# Fitting a helical minibinder to a bacterial DNA-binding protein

How do you hold on to a surface that is oily in one place and charged in the next? This site offered aromatic rings, lysines, arginines and a few acids, spread over strands and loops. Covering a ring releases water and is usually rewarded, whereas covering a charge costs energy unless a partner is waiting.

Our target was a DNA-binding protein from the Parcubacteria group, possibly just one domain of it: MAEINNVAAVLATKTVKGGGRTYFFDLRESKKGNKYVQVTESRRGQDGQNIRNTLFLFPDHAQEFQSALNEIIEQV

The starting binder was a minibinder of 93 residues: SKNKFSPEDYEEVATLQLAALEEQFNNIIRESKKANGKDDPEIRAQTEFFSSQINLTISALEKRIKKMKGGDEALKKLLKKFKELQERLRKRQ

Predicted structure:
Amino acid sequence: MAEINNVAAVLATKTVKGGGRTYFFDLRESKKGNKYVQVTESRRGQDGQNIRNTLFLFPDHAQEFQSALNEIIEQV
Amino acid sequence: SKNKFSPEDYEEVATLQLAALEEQFNNIIRESKKANGKDDPEIRAQTEFFSSQINLTISALEKRIKKMKGGDEALKKLLKKFKELQERLRKRQ
């Protein structure tokens, strides 16, 4: 069965723009109804193509990720 | 919590991660070819990020497969694909 494209449900999104990049923070729902976070960095390549870096934050680790990011940001 | 991830959820998200990393790897190759051997800090940073993501994903999948004590065929198949991608990245040097 071709199940891959069934995870397109986006419940919420926040967008941050800056420095020639756009960051998307998407709350997504799995086929079984469980939530996870997708973070996408989007930029333009030299040929004008859209270049994306994507990572997925599982519920168990999303808050740890948030805490680690906040700690590092405090040093900026 | 209602957000517990099942083995099927891990398979679903790992499949998406593999597709995203394959796309990103192809973009790195394309941009590296255009740079024609010149050092590009952005390409280097993207390569280091992808290497780290592949390594961490492999480690997480191995840990999960071991914990499940079974033939989770889908996760093992995905692990093989991540290891193949890791090897392709290593060959770039």

Every structure, and every gain, loss or tie in binding, was estimated by computation rather than measured. Each mutant was built on the best design so far, the current lead, and compared with it. The mutated residues always belonged to the binder.

## The first helix and its flanking loops

We began with asparagine in place of Lys2, tyrosine in place of Phe5 and glutamine in place of Glu12. Lys2 had grazed the target's Asn34, Phe5 had rested against its Asn34, Tyr36, Phe58 and Pro59, and Glu12 had lain along its Ser30 and Lys31, hydrogen bonding to the Lys31 backbone. Together they were predicted to weaken affinity sharply. No reliable complex emerged, so I could not single out a culprit.

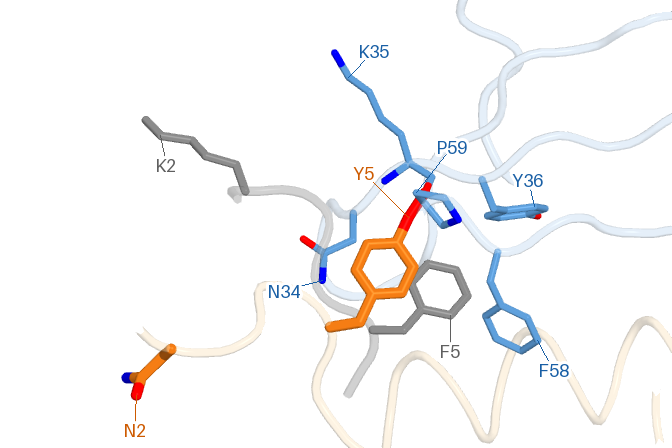
Tyrosine in place of Phe5 and asparagine in place of Lys2 near the target's Asn34, Tyr36 and Phe58, with old side chains gray, new ones orange and target residues blue. The close-ups each come from a single predicted structure, whose polar contacts are dashed; the discussion ignores those that don't recur across predictions.

Next came serine in place of Asn27, which had leaned on the target's Ile51. This mutation left modelled binding about as it was. Serine kept that contact, and the binder's Arg30 and Glu31 found new ones nearby, to no net benefit. The lead stayed.

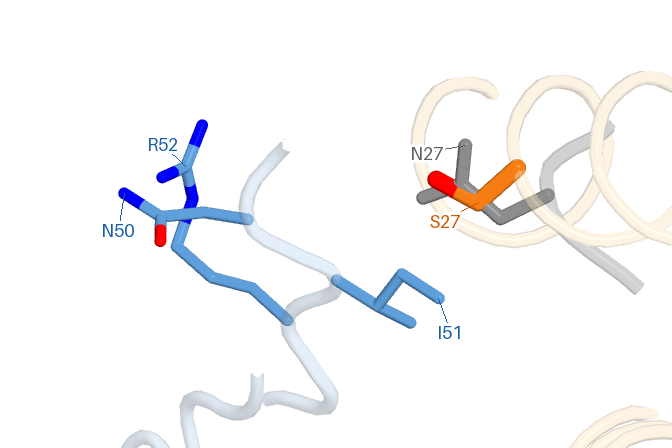
Serine in place of Asn27, beside the target's Asn50, Ile51 and Arg52.

Then we had phenylalanine in place of Glu12, leucine in place of Val13 and glutamate in place of Gln24. On the target, Glu12 had met Ser30 and Lys31, Val13 had nestled among Tyr36, Phe56 and Phe58, and Gln24 had touched Asn53. Predicted binding weakened greatly, and the binder's placement became uncertain. Lost charge or crowding among the rings might have been responsible.

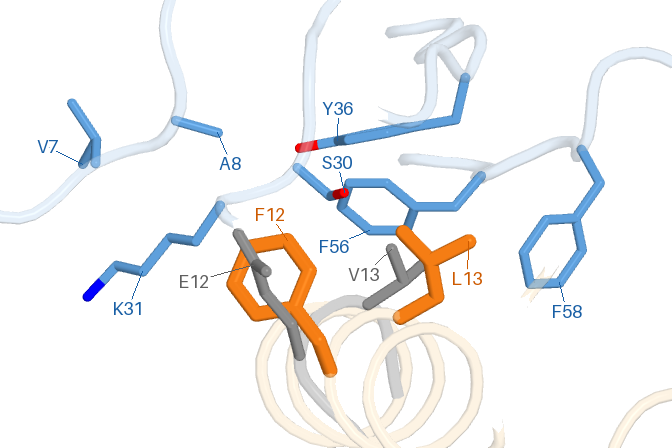
Leucine in place of Val13 and phenylalanine in place of Glu12, with the target's Ser30, Lys31, Tyr36, Phe56 and Phe58.

Consider serine in place of Thr15, a residue with no lasting hold on the target. Computed affinity stayed much the same, and so did the lead. Serine made no steady contact either, so the missing methyl group probably mattered little.

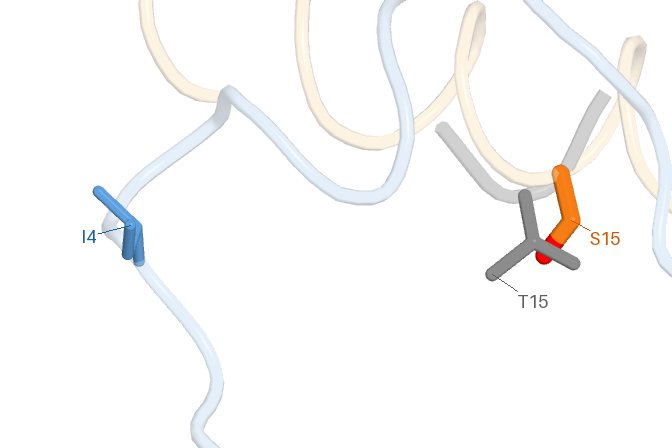
Serine in place of Thr15, near the target's Ile4.

The next mutant carried leucine in place of Lys34, proline in place of Ala35 and aspartate in place of Glu73. Only Lys34 had engaged the target, through packing and a salt bridge with Asp47. These mutations strengthened predicted binding, and the mutant became the current lead. Leu34 still lay against the target's Asp47, Pro35 brushed its Gln46, and the binder's Arg30 took over the salt bridge while also reaching the target's Gln49. Proline may have stiffened the loop, but the credit belonged to the set.

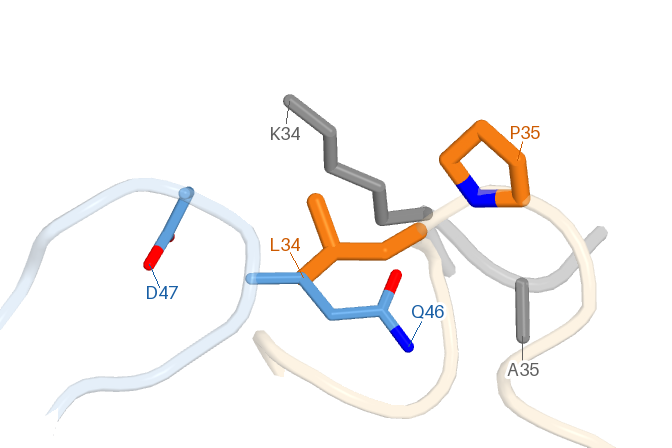
Leucine in place of Lys34 and proline in place of Ala35, facing the target's Gln46 and Asp47.

On that background came aspartate in place of Gln17, histidine in place of Glu23 and aspartate in place of Arg30. Gln17 had covered the target's Phe56, Glu23 had paired with its Arg52, and Arg30 had held its Asp47 and Gln49. Modelled binding became far weaker, with no trustworthy pose. Giving up ion pairs while putting an acid beside a ring and another opposite an aspartate could plausibly account for that.

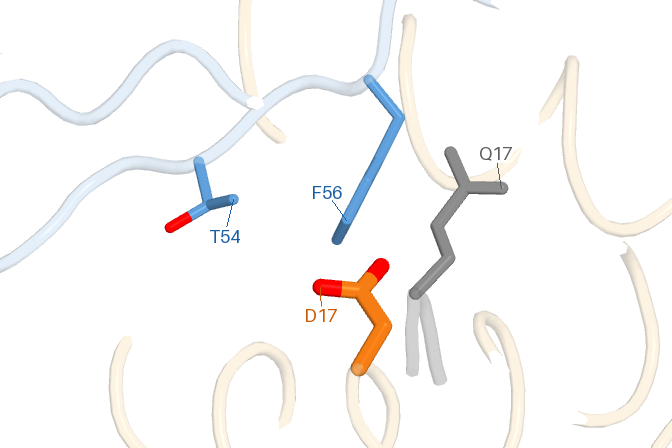
Aspartate in place of Gln17, beside the target's Thr54 and Phe56.

What about asparagine in place of Gln24, which by then only skimmed the target's Arg52 and Asn53? Predicted affinity fell, and the lead stayed. Yet the shorter amide packed against the target's Asn53 and hydrogen bonded to it. Meanwhile the binder's Glu31 bonded to the backbone of the target's Gln46 but came close to its Asp47. That repulsion may have outweighed the new bonds.

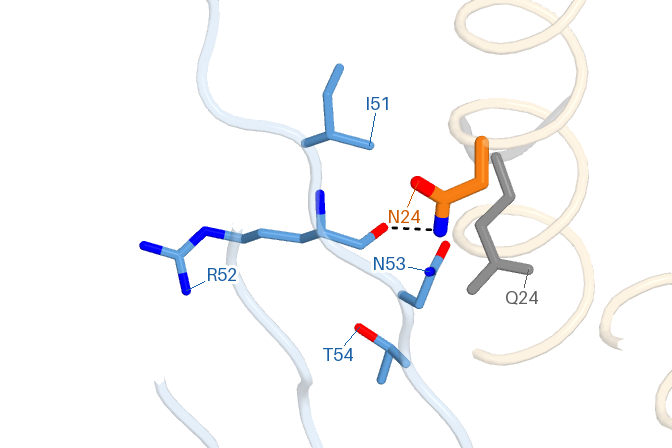
Asparagine in place of Gln24, along the target's Ile51, Arg52, Asn53 and Thr54.

We then had a lone mutation, lysine in place of Glu12, the acid lying against the target's Ser30 and Lys31. It weakened computed binding drastically, leaving no dependable complex. A positive charge was probably unwelcome beside the target's Lys31 and Lys32. The glutamine and phenylalanine mutants had also lost this acid, although their accompanying mutations blurred the comparison.

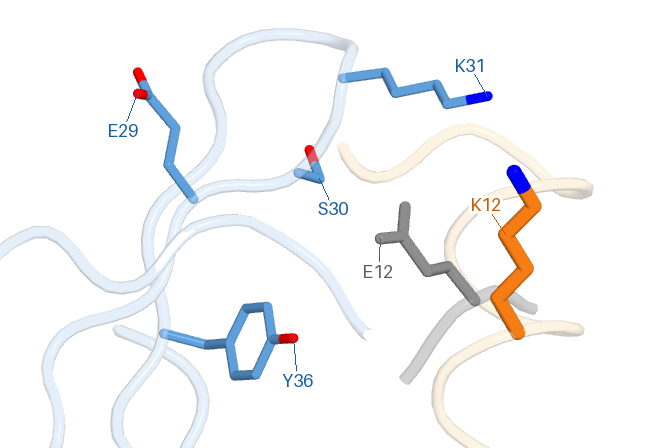
Lysine in place of Glu12, near the target's Glu29, Ser30, Lys31 and Tyr36.

Now take serine in place of Lys4, lysine in place of Leu16 and lysine in place of Leu34. On the target side, Asn34 had bonded to the backbone of the binder's Lys4, Phe56 had supported Leu16, and Asp47 had touched Leu34. The combination was predicted to weaken binding, and we kept the lead. Ser4 preserved the backbone bond, Lys16 still lay on the ring and Lys34 regained its salt bridge. However, the binder's Arg30 and Glu42 lost packing against the target's Gln49 and Arg43, respectively. I suspected that lysine was a poorer cover for the ring, though this mutant could not prove it.

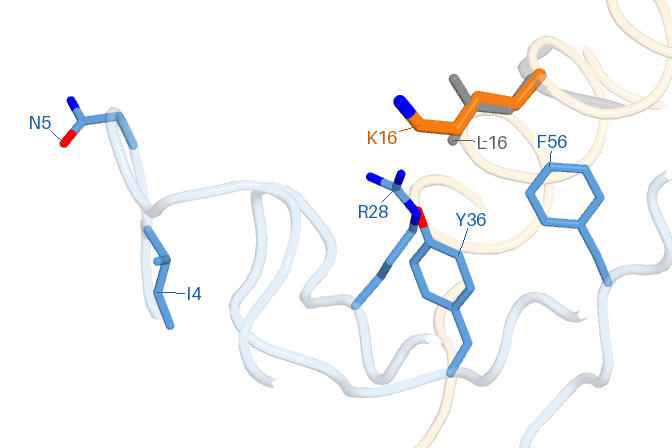
Lysine in place of Leu16, with the target's Arg28, Tyr36 and Phe56.

Another mutant combined glycine in place of Leu16, phenylalanine in place of Arg30 and serine in place of Glu31. Leu16 had rested on the target's Phe56, Arg30 had engaged its Asp47 and Gln49, and Glu31 had paired with its Arg43 while touching Ile51. Modelled affinity dropped steeply, and no convincing pose remained. Removing hydrophobic cover and salt bridges together was probably too much.

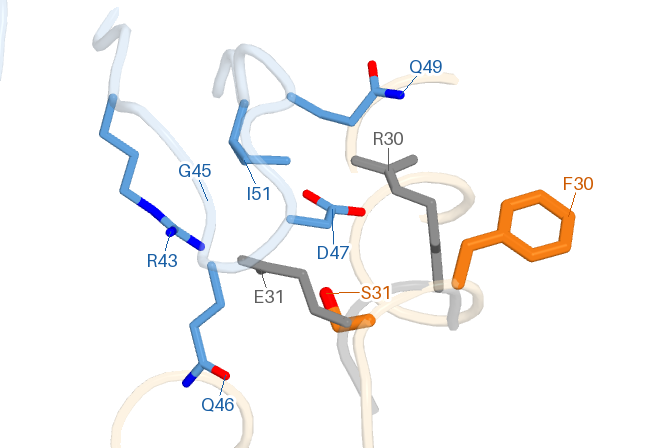
Serine in place of Glu31 and phenylalanine in place of Arg30, laid onto the earlier design's pose near the target's Arg43, Asp47, Gln49 and Ile51.

Glycine in place of Leu16 then appeared alone, again removing the side chain over the target's Phe56. It weakened predicted binding, though less than the triple mutation had. Glycine hardly reached the ring, and the binder's Lys4, Phe5 and Glu12 each lost a contact. Both replacements at this position therefore fitted a preference for a substantial hydrophobic side chain. The lead stood.

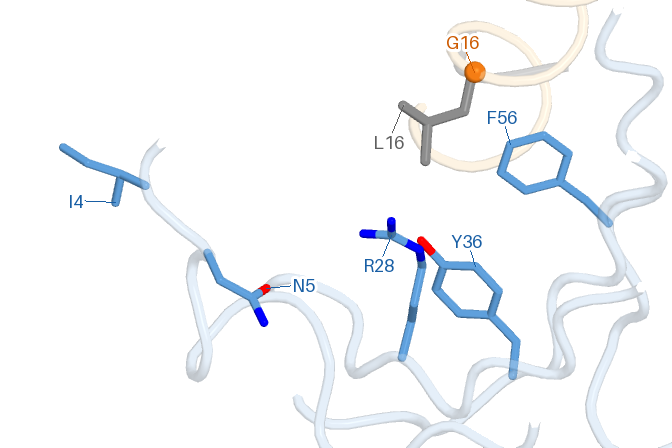
Glycine in place of Leu16, near the target's Arg28, Tyr36 and Phe56.

Nearby came phenylalanine in place of Ala14, which had made no steady contact. This mutation strengthened modelled binding and gave us a new lead. The added ring settled against the target's Phe58, and further away the binder's Gln53 bonded to the backbone of the target's Thr54. The likely gain was extra burial of an aromatic surface that alanine had been too short to reach.

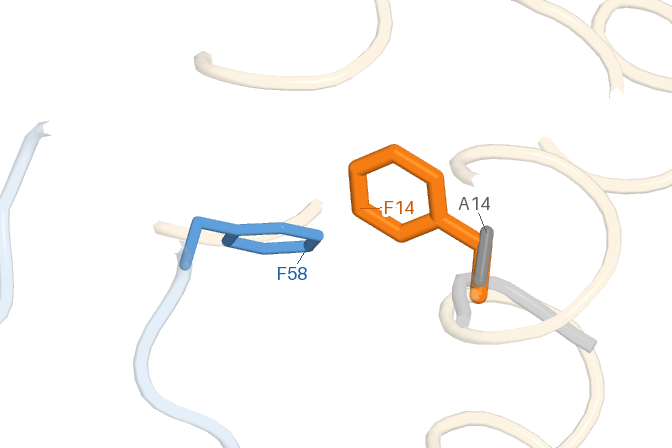
Phenylalanine in place of Ala14, beside the target's Phe58.

## The second helix and the amino-terminal loop

Here we had aspartate in place of each of Glu42, Gln46 and Ser51. Glu42 had formed salt bridges with the target's Arg21 and Arg43, Gln46 had hydrogen bonded to that same Arg43, and Ser51 had no regular partner. Predicted affinity improved, and this mutant became the current lead. Asp42 kept the bridges, while Asp51 stayed out of contact. Asp46 formed a salt bridge with the target's Arg43 and a hydrogen bond with its Asn53, apparently enough to offset the nearness of its Glu41.

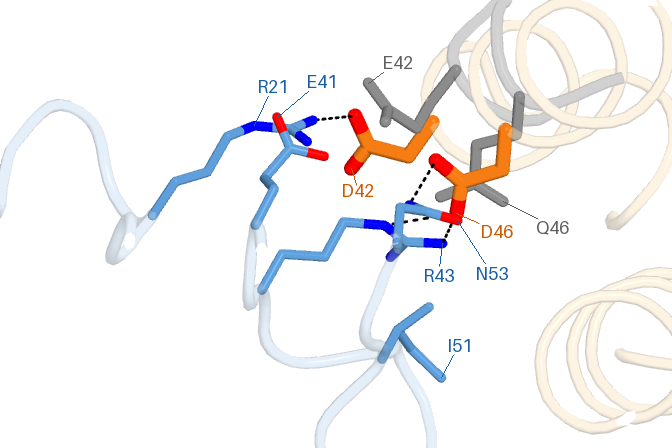
Aspartate in place of Gln46 and of Glu42, facing the target's Arg21, Glu41, Arg43 and Asn53.

Back at the amino terminus came asparagine in place of Lys4, whose backbone had bonded to the target's Asn34. Computed binding was essentially unchanged, and the lead stayed. The bond survived, as it had with serine, presumably because it did not involve the side chain.

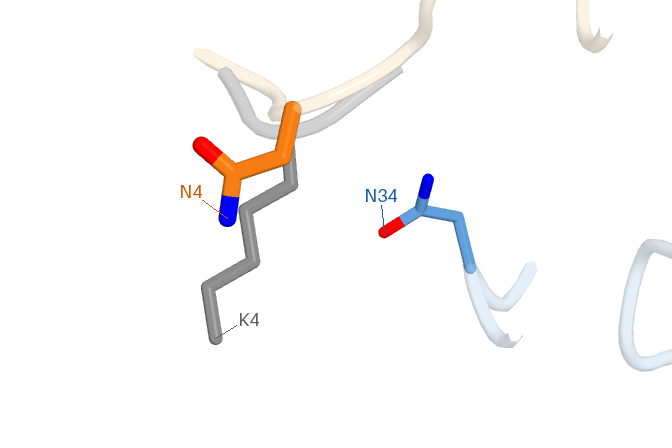
Asparagine in place of Lys4, next to the target's Asn34.

Next was glutamine in place of Asp46, the acid that had engaged the target's Arg43 and Asn53 close to its Glu41. This reversal weakened predicted binding greatly, so the aspartate stayed. Glutamine managed only a hydrogen bond to the arginine, and the binder's Asp42 and Phe49 both lost packing. Because it came alone, this mutation showed that the lead depended on Asp46, probably for both its charge and its short reach.

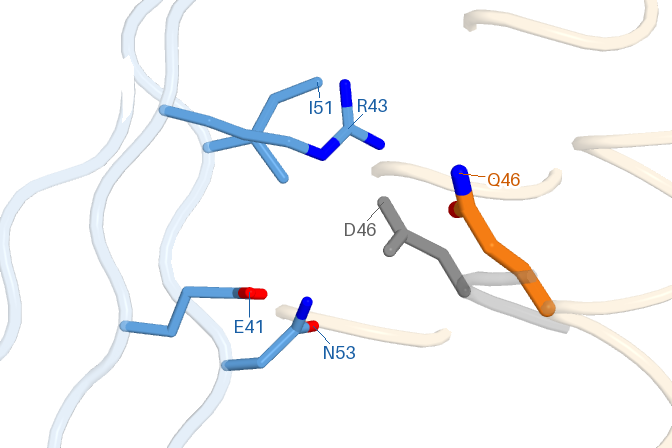
Glutamine in place of Asp46, among the target's Glu41, Arg43, Ile51 and Asn53.

We moved on to asparagine in place of Lys2, glutamate in place of Asp39 and threonine in place of Phe49. Only Phe49 had been in steady contact, lying across the target's Asn53, Thr54 and Leu55. Modelled affinity declined, and we kept the lead. None of the new residues held the target, and the binder's Asp42 lost its bridge to the target's Arg43. The missing ring was the likeliest cause, although it was not tested alone.

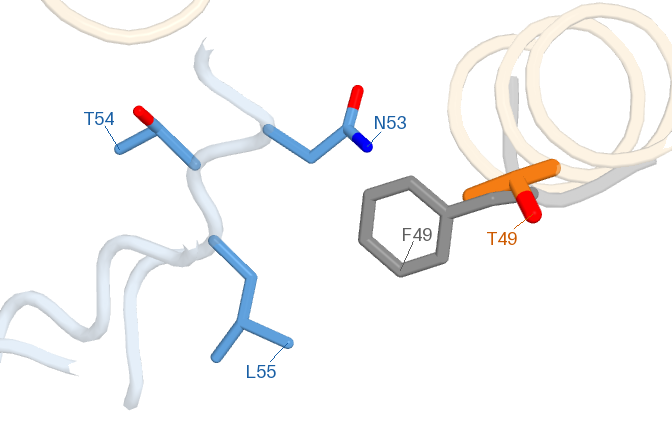
Threonine in place of Phe49, opposite the target's Asn53, Thr54 and Leu55.

## Across both helices

Then came asparagine in place of Lys4, leucine in place of Glu31 and alanine in place of Leu61. Lys4 had made its backbone bond to the target's Asn34, Glu31 had met its Arg43 and Ile51, and Leu61 had no stable contact. These mutations left predicted binding roughly where it was, and the lead stood. Asn4 only grazed its partner, and Leu31 kept the packing without the salt bridge. The binder's Phe14 slipped off the target's Phe58, while its Leu16 reached the target's Tyr36. Gains and losses may simply have cancelled.

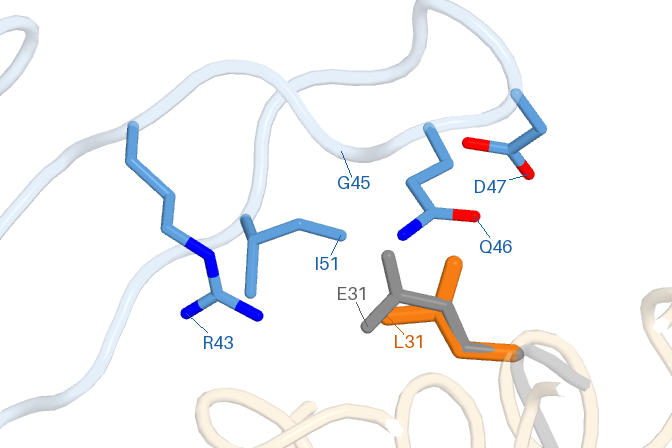
Leucine in place of Glu31, near the target's Arg43, Asp47 and Ile51.

We also had serine in place of Ala45, which had no steady partner on the target. Computed binding was about the same, and the mutation was not kept. Serine likewise made no contact, which probably explained the indifference.

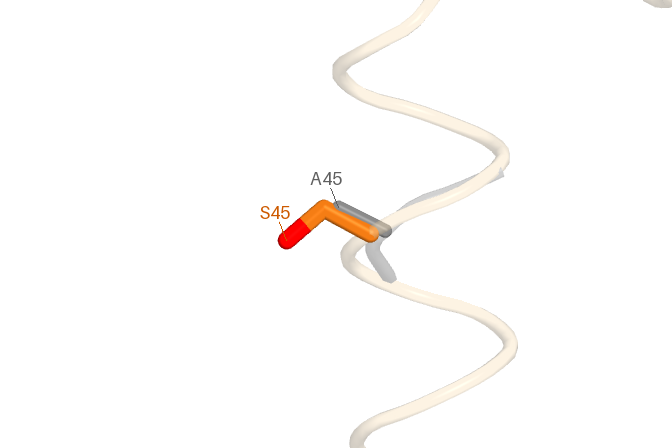
Serine in place of Ala45, with no target residue close enough to be drawn.

## The whole interface

The best design overall carried Phe14, Leu34, Pro35, Asp42, Asp46, Asp51 and Asp73. It was predicted to bind far better than the starting design, with a confidently modelled interface.

Its sequence was: SKNKFSPEDYEEVFTLQLAALEEQFNNIIRESKLPNGKDDPDIRADTEFFDSQINLTISALEKRIKKMKGGDDALKKLLKKFKELQERLRKRQ

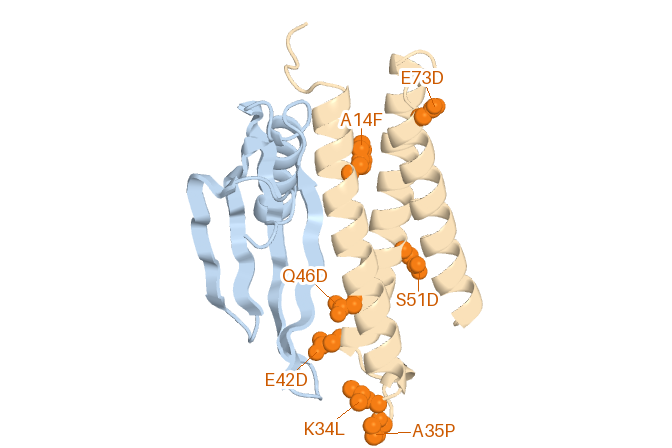
The final complex, with the target pale blue, the binder pale orange and side chains that differ from the start as orange spheres.

So what did this target want? The predictions favored hydrophobic cover for its Tyr36, Phe56 and Phe58, supplied by the binder's Phe5, Val13, Phe14 and Leu16, and a large ring at binder position 49 against the target's Leu55. They favored acids facing its basic patches, above all the binder's Asp46, alongside Asp42, at the target's Arg43, and the binder's Glu12 beside the target's Lys31. The binder's Glu23 and Arg30 paired with the target's Arg52 and Asp47, though neither was tested alone.

Binder positions 4, 15, 27 and 45 tolerated the small polar replacements tried singly. The things to avoid, according to the predictions, were a positive charge at binder position 12, stripping the side chain from 16, shortening the amide at 24 and returning to a neutral glutamine at 46.